Mutating a minibinder against a YbaY family lipoprotein

The target was a YbaY family lipoprotein from Variovorax, or possibly one domain of it.

Target sequence: MTGTVAYRERIALDPAAEVVVQLLDVSRMDAPSTVLAEQRFKADGRQPPFAYELKADAARIDPRMRYAVSARISRGEQLLFINDTQYSVLTQGNGTSANLVLVRVTQSPR

Starting binder sequence: LAGIESYRQATAHIVERDGFEEEMREARRILDRYIRAVERGDRREARRAREELRRWARRFFRDIDFKSPNAHIAKDAMFIMLELMRREERRLQ

In silico complex, binder last:
């Protein structure tokens, strides 16, 4: 699983901001999704697009199940960007690559 | 509390776009009760509100149309929010 994470806003990230990319089994709706693979990295002065690579055990992939890639960017506990659309992968006719465009979580008061 | 609000905004953005605005009003009322409890330092009420919101989230996301392509994203954002709420309560104790 490879691809990029980006956003459309012209906003530089704090170098300490963290990008988290996860390969998820999205079948369960009453609990957090199962994380099959994850990459975490600091923005560290870089600008989008951020390349990512997720390594998952092929034996854990069930062709009957649904898998998606999700990403978020945070600084400490504050969420800055997140994908707001599903990026399906691996099964049900989907590929092994996703290029995610995230949306900005608002920072405006009231 | 800023982290909690940021995940609330992300959850609301997705859920309300998919047409569940009225349901999110109930979740918002519970979260408001949680926030007021935290501002008062009332750890027991904060925990009660968080547990109520967790039960609400389990029911809501189980009940919505699983054909909604984005529901899992909002669900996971809300469970992250719940974990942040739990961490905030521990700081009060």
């Amino acid at each position: 699983m490879t691809g990029t994470v980006a956003y459309r806003e012209r906003i530089a990230l704090d170098p300490a901001a963290e990008v988290v990319v996860q390969l998820l089994d999205v079948s369960r709706m009453d609990a957090p999704s199962t994380v099959l693979a994850e990459q975490r990295f600091k923005a560290d002065g870089r600008q989008p697009p951020f390349a990512y690579e997720l390594k998952a055990d092929a034996a854990r992939i069930d062709p009957r199940m649904r898998y998606a890639v999700s990403a978020r960017i945070s600084r400490g506990e504050q969420l800055l960007f997140i994908n707001d659309t599903q990026y399906s992968v691996l099964t049900q006719g989907n590929g092994t690559s996703a290029n995610l465009v995230l949306v900005r979580v608002t920072q405006s008061p009231r | 509390l800023a982290g909690i609000e940021s995940y609330r905004q992300a959850t609301a953005h997705i859920v309300e776009r998919d047409g569940f605005e009225e349901e999110m009003r109930e979740a918002r009322r519970i979260l408001d009760r949680y926030i007021r409890a935290v501002e008062r330092g009332d750890r027991r009420e904060a925990r009660r509100a968080r547990e109520e919101l967790r039960r609400w989230a389990r029911r809501f996301f189980r009940d919505i149309d699983f054909k909604s392509p984005n529901a899992h994203i909002a669900k996971d954002a809300m469970f992250i929010m719940l974990e942040l709420m739990r961490r905030e309560e521990r700081r009060l104790q």

All structures and effects on binding came from comparing computer predictions, and none was measured.

1. Taken on its own, Pro69Leu was predicted to be binding-neutral. The binder's loop proline only grazed the target's Gln86, and leucine did the same, so the larger hydrophobic side chain found no new surface to cover.

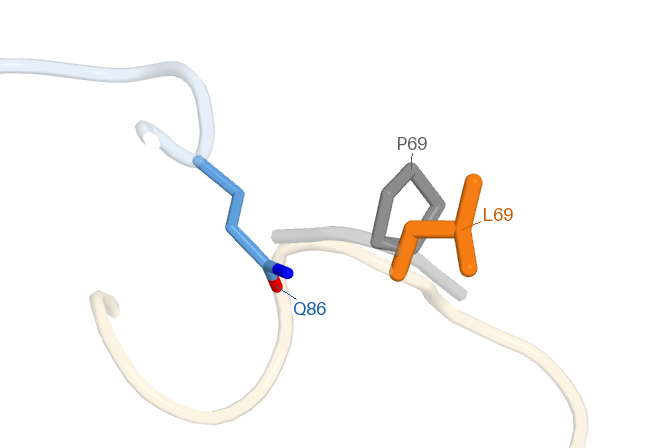
Pro69Leu beside the target's Gln86, with the old side chain gray, the new one orange and target residues blue. The close-ups each come from a single predicted structure, whose polar contacts are dashed; the text counts only contacts that most of the models share.

2. With Phe66Pro, the binder's modelled hold was neither tighter nor looser. Neither residue at this loop position made a lasting contact with the target. The binder's Lys75 stopped packing against the target's Arg28, at no evident cost.

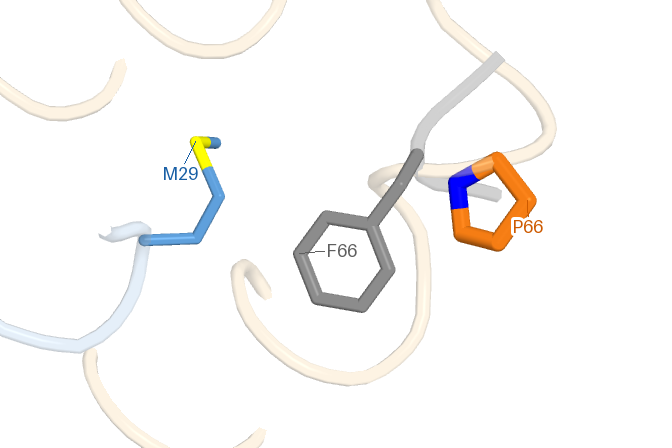
Phe66Pro with the target's Met29.

3. The Arg58Lys mutant was classed as neutral for predicted affinity. In binder helix 3, arginine had packed against the target's Asp30, forming a salt bridge and a hydrogen bond to its backbone. Lysine kept the charge but hardly reached Asp30, suggesting that these contacts were dispensable.

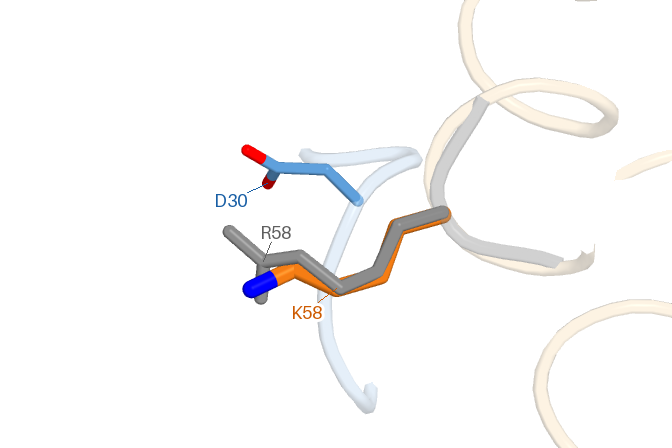
Arg58Lys with the target's Asp30.

4. Phe61Leu likely made the binder looser than the current lead, according to the model. The helix 3 phenylalanine had rested on the target's Met29, which the smaller leucine only brushed. The binder's Ala71 picked up Met29, but its Arg58 and Phe79 lost interactions with the target's Asp30, and its Lys75 came off Arg28. The ring may have helped seat this whole target loop.

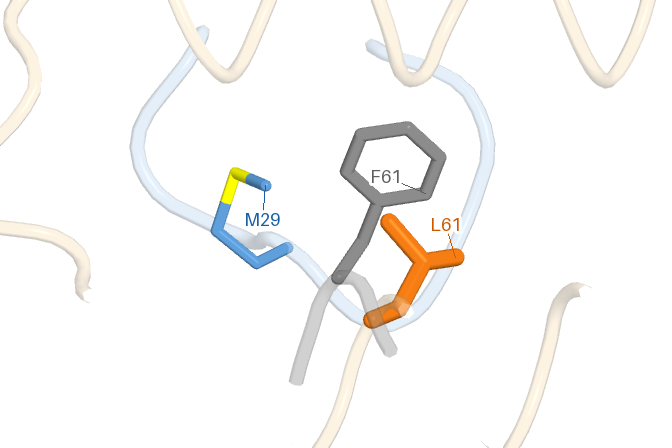
Phe61Leu with the target's Met29.

5. Relative to the current lead, Ala71His was predicted to bind about the same. Both residues, in helix 4, made only glancing contact with the target's Met29. The binder's Pro69 and Ile73 gained packing on the target's Gln86 and Asn83, respectively, while its Lys75 left Arg28. The design was not kept.

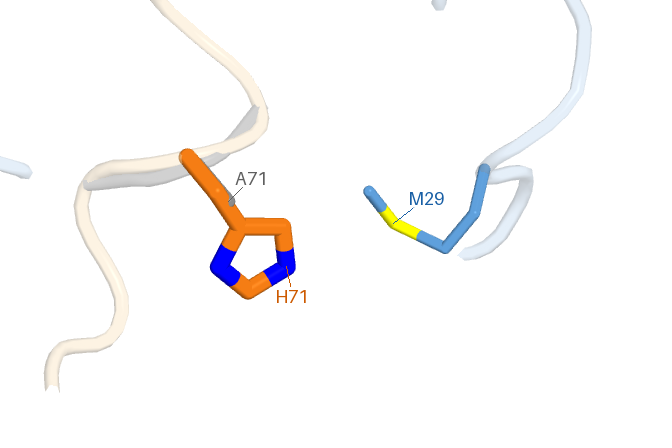
Ala71His with the target's Met29.

6. On its own, Ile4Pro appeared to favor binding in the prediction. Neither residue touched the target consistently, so contacts did not explain the gain. Proline is often accommodated in a helix's first turn and may have influenced how helix 1 began. This design became the current lead, and Pro4 was carried forward.

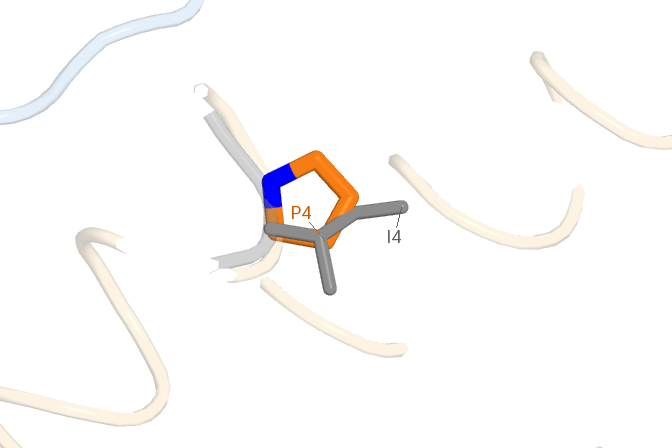
Ile4Pro, with no target residue near enough to draw.

7. After Tyr7Ala, the modelled hold on the target was far looser. The helix 1 tyrosine had lain against the target's Arg72 and Leu79, both in strands, and alanine reached neither. The binder's Arg58 also lost its salt bridge to the target's Asp30, but design 3 had tolerated that. Removing the ring's broad packing surface was the likelier cause.

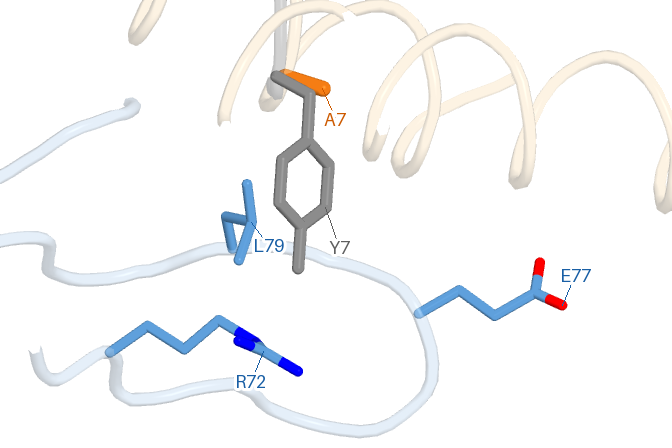
Tyr7Ala with the target's Arg72, Glu77 and Leu79.

8. The Ala10Leu mutant was predicted to reduce affinity. Alanine, in helix 1, had skimmed the target's Leu79, Ile82 and Val105. Leucine packed on Ile82, and the binder's Phe66 gained contact with the target's Arg66. However, the binder's Ser6 lost its hydrogen bond to the target's Leu79 backbone, Tyr7 came off Arg72, and Arg17 stopped packing on Asp84. The extra bulk probably nudged the helix out of place.

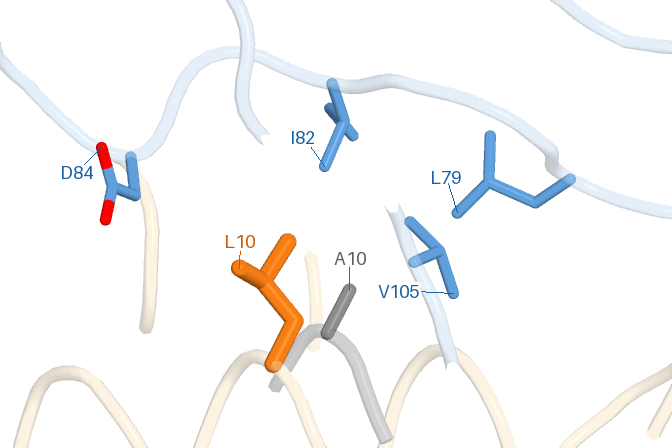
Ala10Leu with the target's Leu79, Ile82, Asp84 and Val105.

9. Glu51Arg left the binder's expected affinity about level with the current lead's. This helix 3 position had no stable contact with the target before or after, which probably explained why reversing its charge mattered so little.

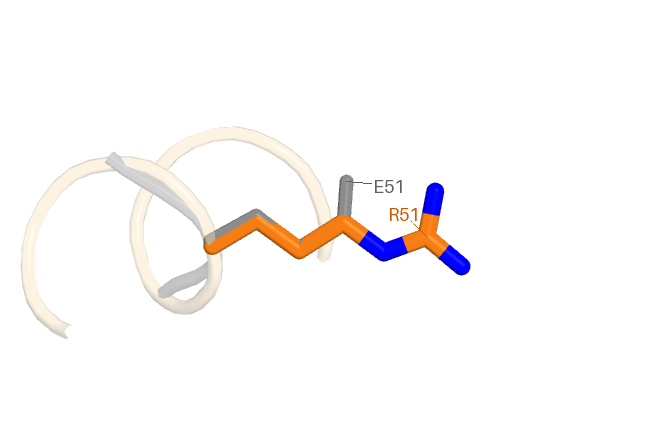
Glu51Arg, with no target residue within drawing range.

10. Compared with the current lead, Asn70Ser probably bound the same, by prediction. The loop asparagine had packed on the target's Thr85 and hydrogen-bonded to the Gln86 backbone. The shorter serine bonded to the Asp84 backbone instead, so one polar contact may have replaced another. The binder's Ile73 gained packing on the target's Ile82, while its Arg17 lost packing on Asp84.

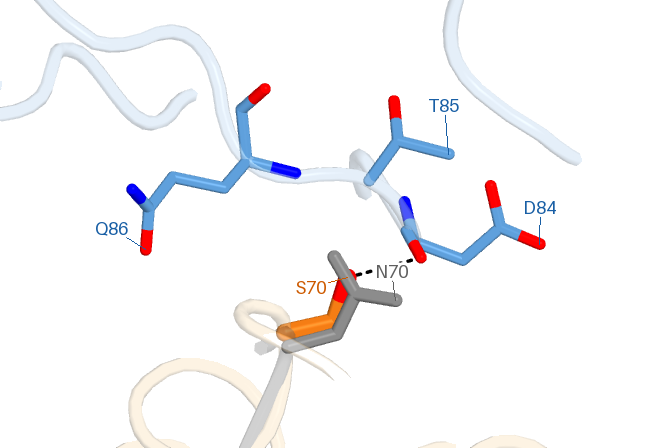
Asn70Ser with the target's Asp84, Thr85 and Gln86.

11. Taken alone, Arg91Gln appeared binding-neutral in the model. Arginine, at the end of helix 4, had formed a salt bridge with the target's Glu77, whereas the uncharged glutamine made no lasting contact. Elsewhere, the binder's Ile73 settled on the target's Ile82 and its Tyr7 left Arg72.

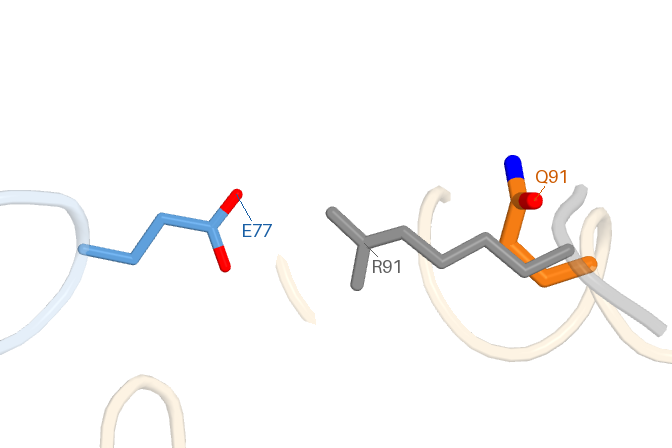
Arg91Gln with the target's Glu77.

12. With Arg91Leu, the predicted hold was neither tighter nor looser. Leucine also gave up the bridge to the target's Glu77 and formed nothing in its place. Since polar and hydrophobic replacements were both tolerated, the bridge probably contributed little, as is common for charge pairs exposed to water.

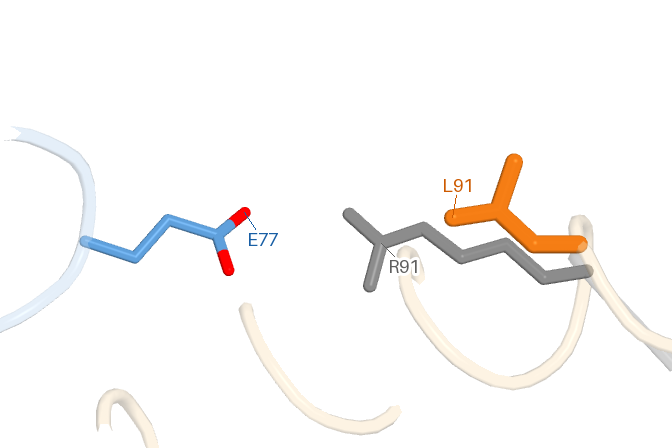
Arg91Leu with the target's Glu77.

13. The His72Tyr mutant was classed as neutral for computed affinity. The helix 4 histidine had packed on the target's Val26 and Gln86 and hydrogen-bonded to Gln86. Tyrosine kept that packing and extended it to Met29 and Ala68, but lost the hydrogen bond. Gain and loss may have cancelled, and His72 stayed.

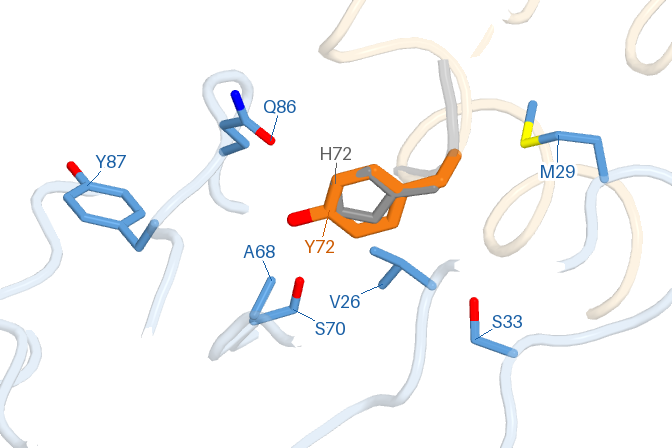
His72Tyr with target residues including Val26, Met29, Ala68 and Gln86.

14. Asp65Tyr was predicted to make the binder tighter than the current lead. In helix 3, aspartate had packed only on the target's Met29. Tyrosine packed on both Arg28 and Met29 and hydrogen-bonded to the backbone of Val26 and Arg28. Its ring and hydroxyl seemed to suit a loop offering both nonpolar surface and free backbone groups, even though the binder's Phe61 lost its own contact with Met29. Tyr65 joined Pro4 in the new lead.

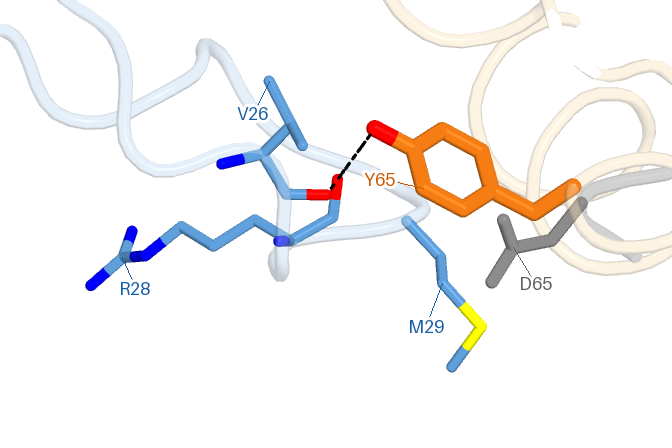
Asp65Tyr with the target's Val26, Arg28 and Met29.

15. Relative to that lead, Phe66Gly was expected to bind about the same. The loop phenylalanine now packed on the target's Met29, and glycine, having no side chain, lost the contact. The neighboring binder residue Tyr65 may already have covered Met29 well enough.

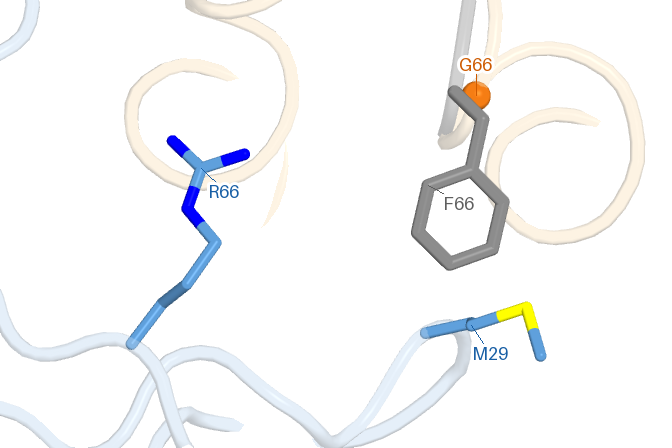
Phe66Gly with the target's Met29 and Arg66.

16. On its own, Gln9Met appeared neutral for predicted binding. The helix 1 glutamine had lightly touched the target's tail from Val105 to Pro109. Methionine packed more closely on Val105, Thr106 and Gln107, but this terminal segment may have been too flexible to reward it.

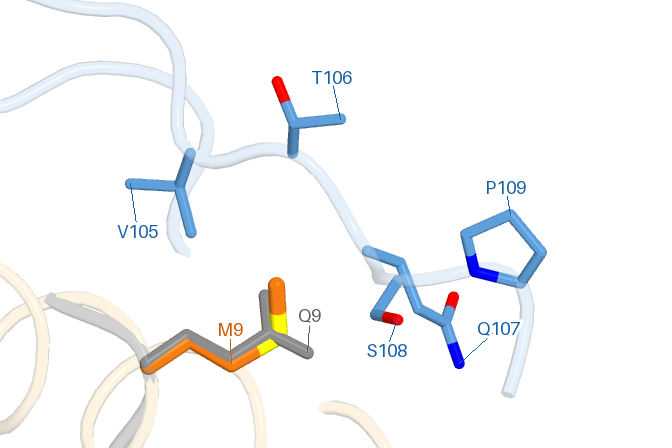
Gln9Met with the target's Val105 through Pro109.

17. With Lys75Tyr, the predicted hold became far looser. The helix 4 lysine had packed on the target's Met29 and hydrogen-bonded to Ser33 and to the backbone of Arg28 and Ala31. The mutant could not be placed reliably on the target, so its contacts were unknown. A rigid, uncharged ring probably could not replace a small charged amine nestled among those oxygens.

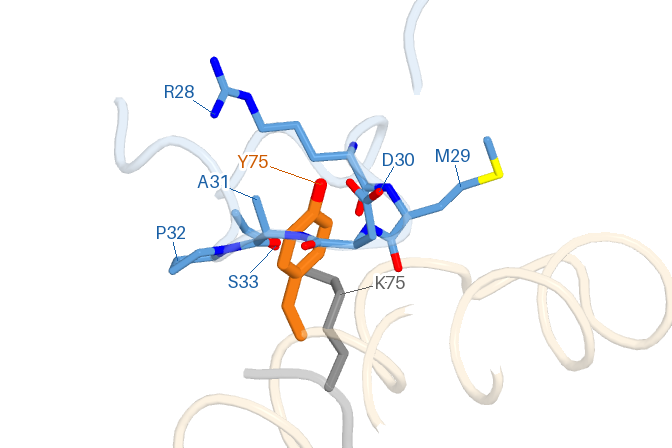
Lys75Tyr, laid onto the earlier design's pose, with the target's Arg28 through Ser33.

18. The Lys75Arg mutant was predicted to reduce affinity sharply. It too yielded no trustworthy binding arrangement, although arginine preserved the positive charge. Together with design 17, this suggested that the target loop required lysine's shape, a slender chain with a compact tip, which arginine's broad, flat guanidinium group could not mimic.

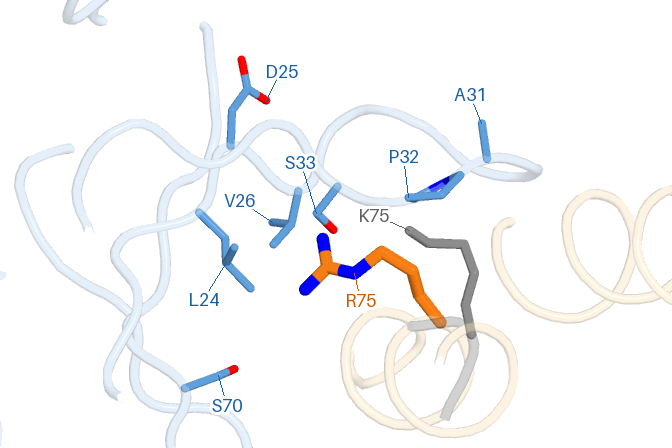
Lys75Arg, overlaid on the earlier design's pose, with target residues including Val26, Ala31, Pro32 and Ser33.

The best design overall was design 14, carrying Ile4Pro and Asp65Tyr. It was predicted to bind better than the starting binder, and its interface was modelled with confidence.

Final binder sequence: LAGPESYRQATAHIVERDGFEEEMREARRILDRYIRAVERGDRREARRAREELRRWARRFFRDIYFKSPNAHIAKDAMFIMLELMRREERRLQ

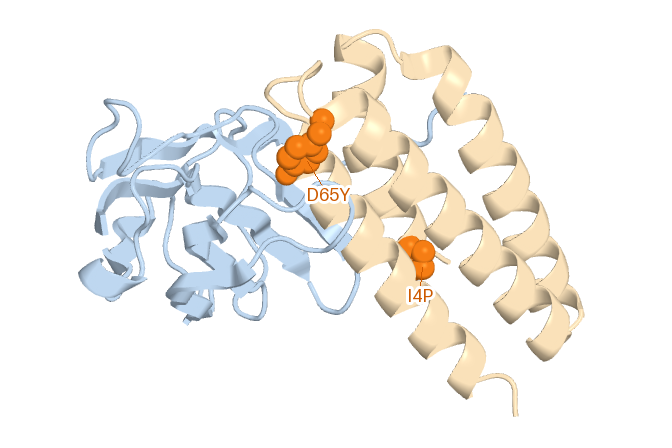
The final complex, with the target pale blue, the binder pale orange and the side chains that differ from the start as orange spheres.

The predictions favored a binder that gripped the target's Val26 to Ser33 loop and the strand surface around Leu79. At the loop, they favored lysine at binder position 75 and tyrosine at 65, both hydrogen-bonding to the target's backbone and packing on Met29. Phenylalanine was preferred to leucine at 61, though this was tested only before Tyr65 arrived. In helix 1, they favored a large ring at 7, a small side chain at 10 and, for reasons that remained unclear, proline at 4.

Other binder contacts persisted but were never tested by mutation: His13, Ile14, Arg17 and Ile73 around the target's Asp84, Asp76 at Ser33, and Phe79 across Asp30 to Pro32. The salt bridges from binder positions 58 and 91 seemed expendable, and extra packing at 9 or 72 brought no predicted gain. The changes to avoid, by these predictions, were replacing Lys75, even with arginine, trimming away the Tyr7 ring, shrinking Phe61 and crowding position 10.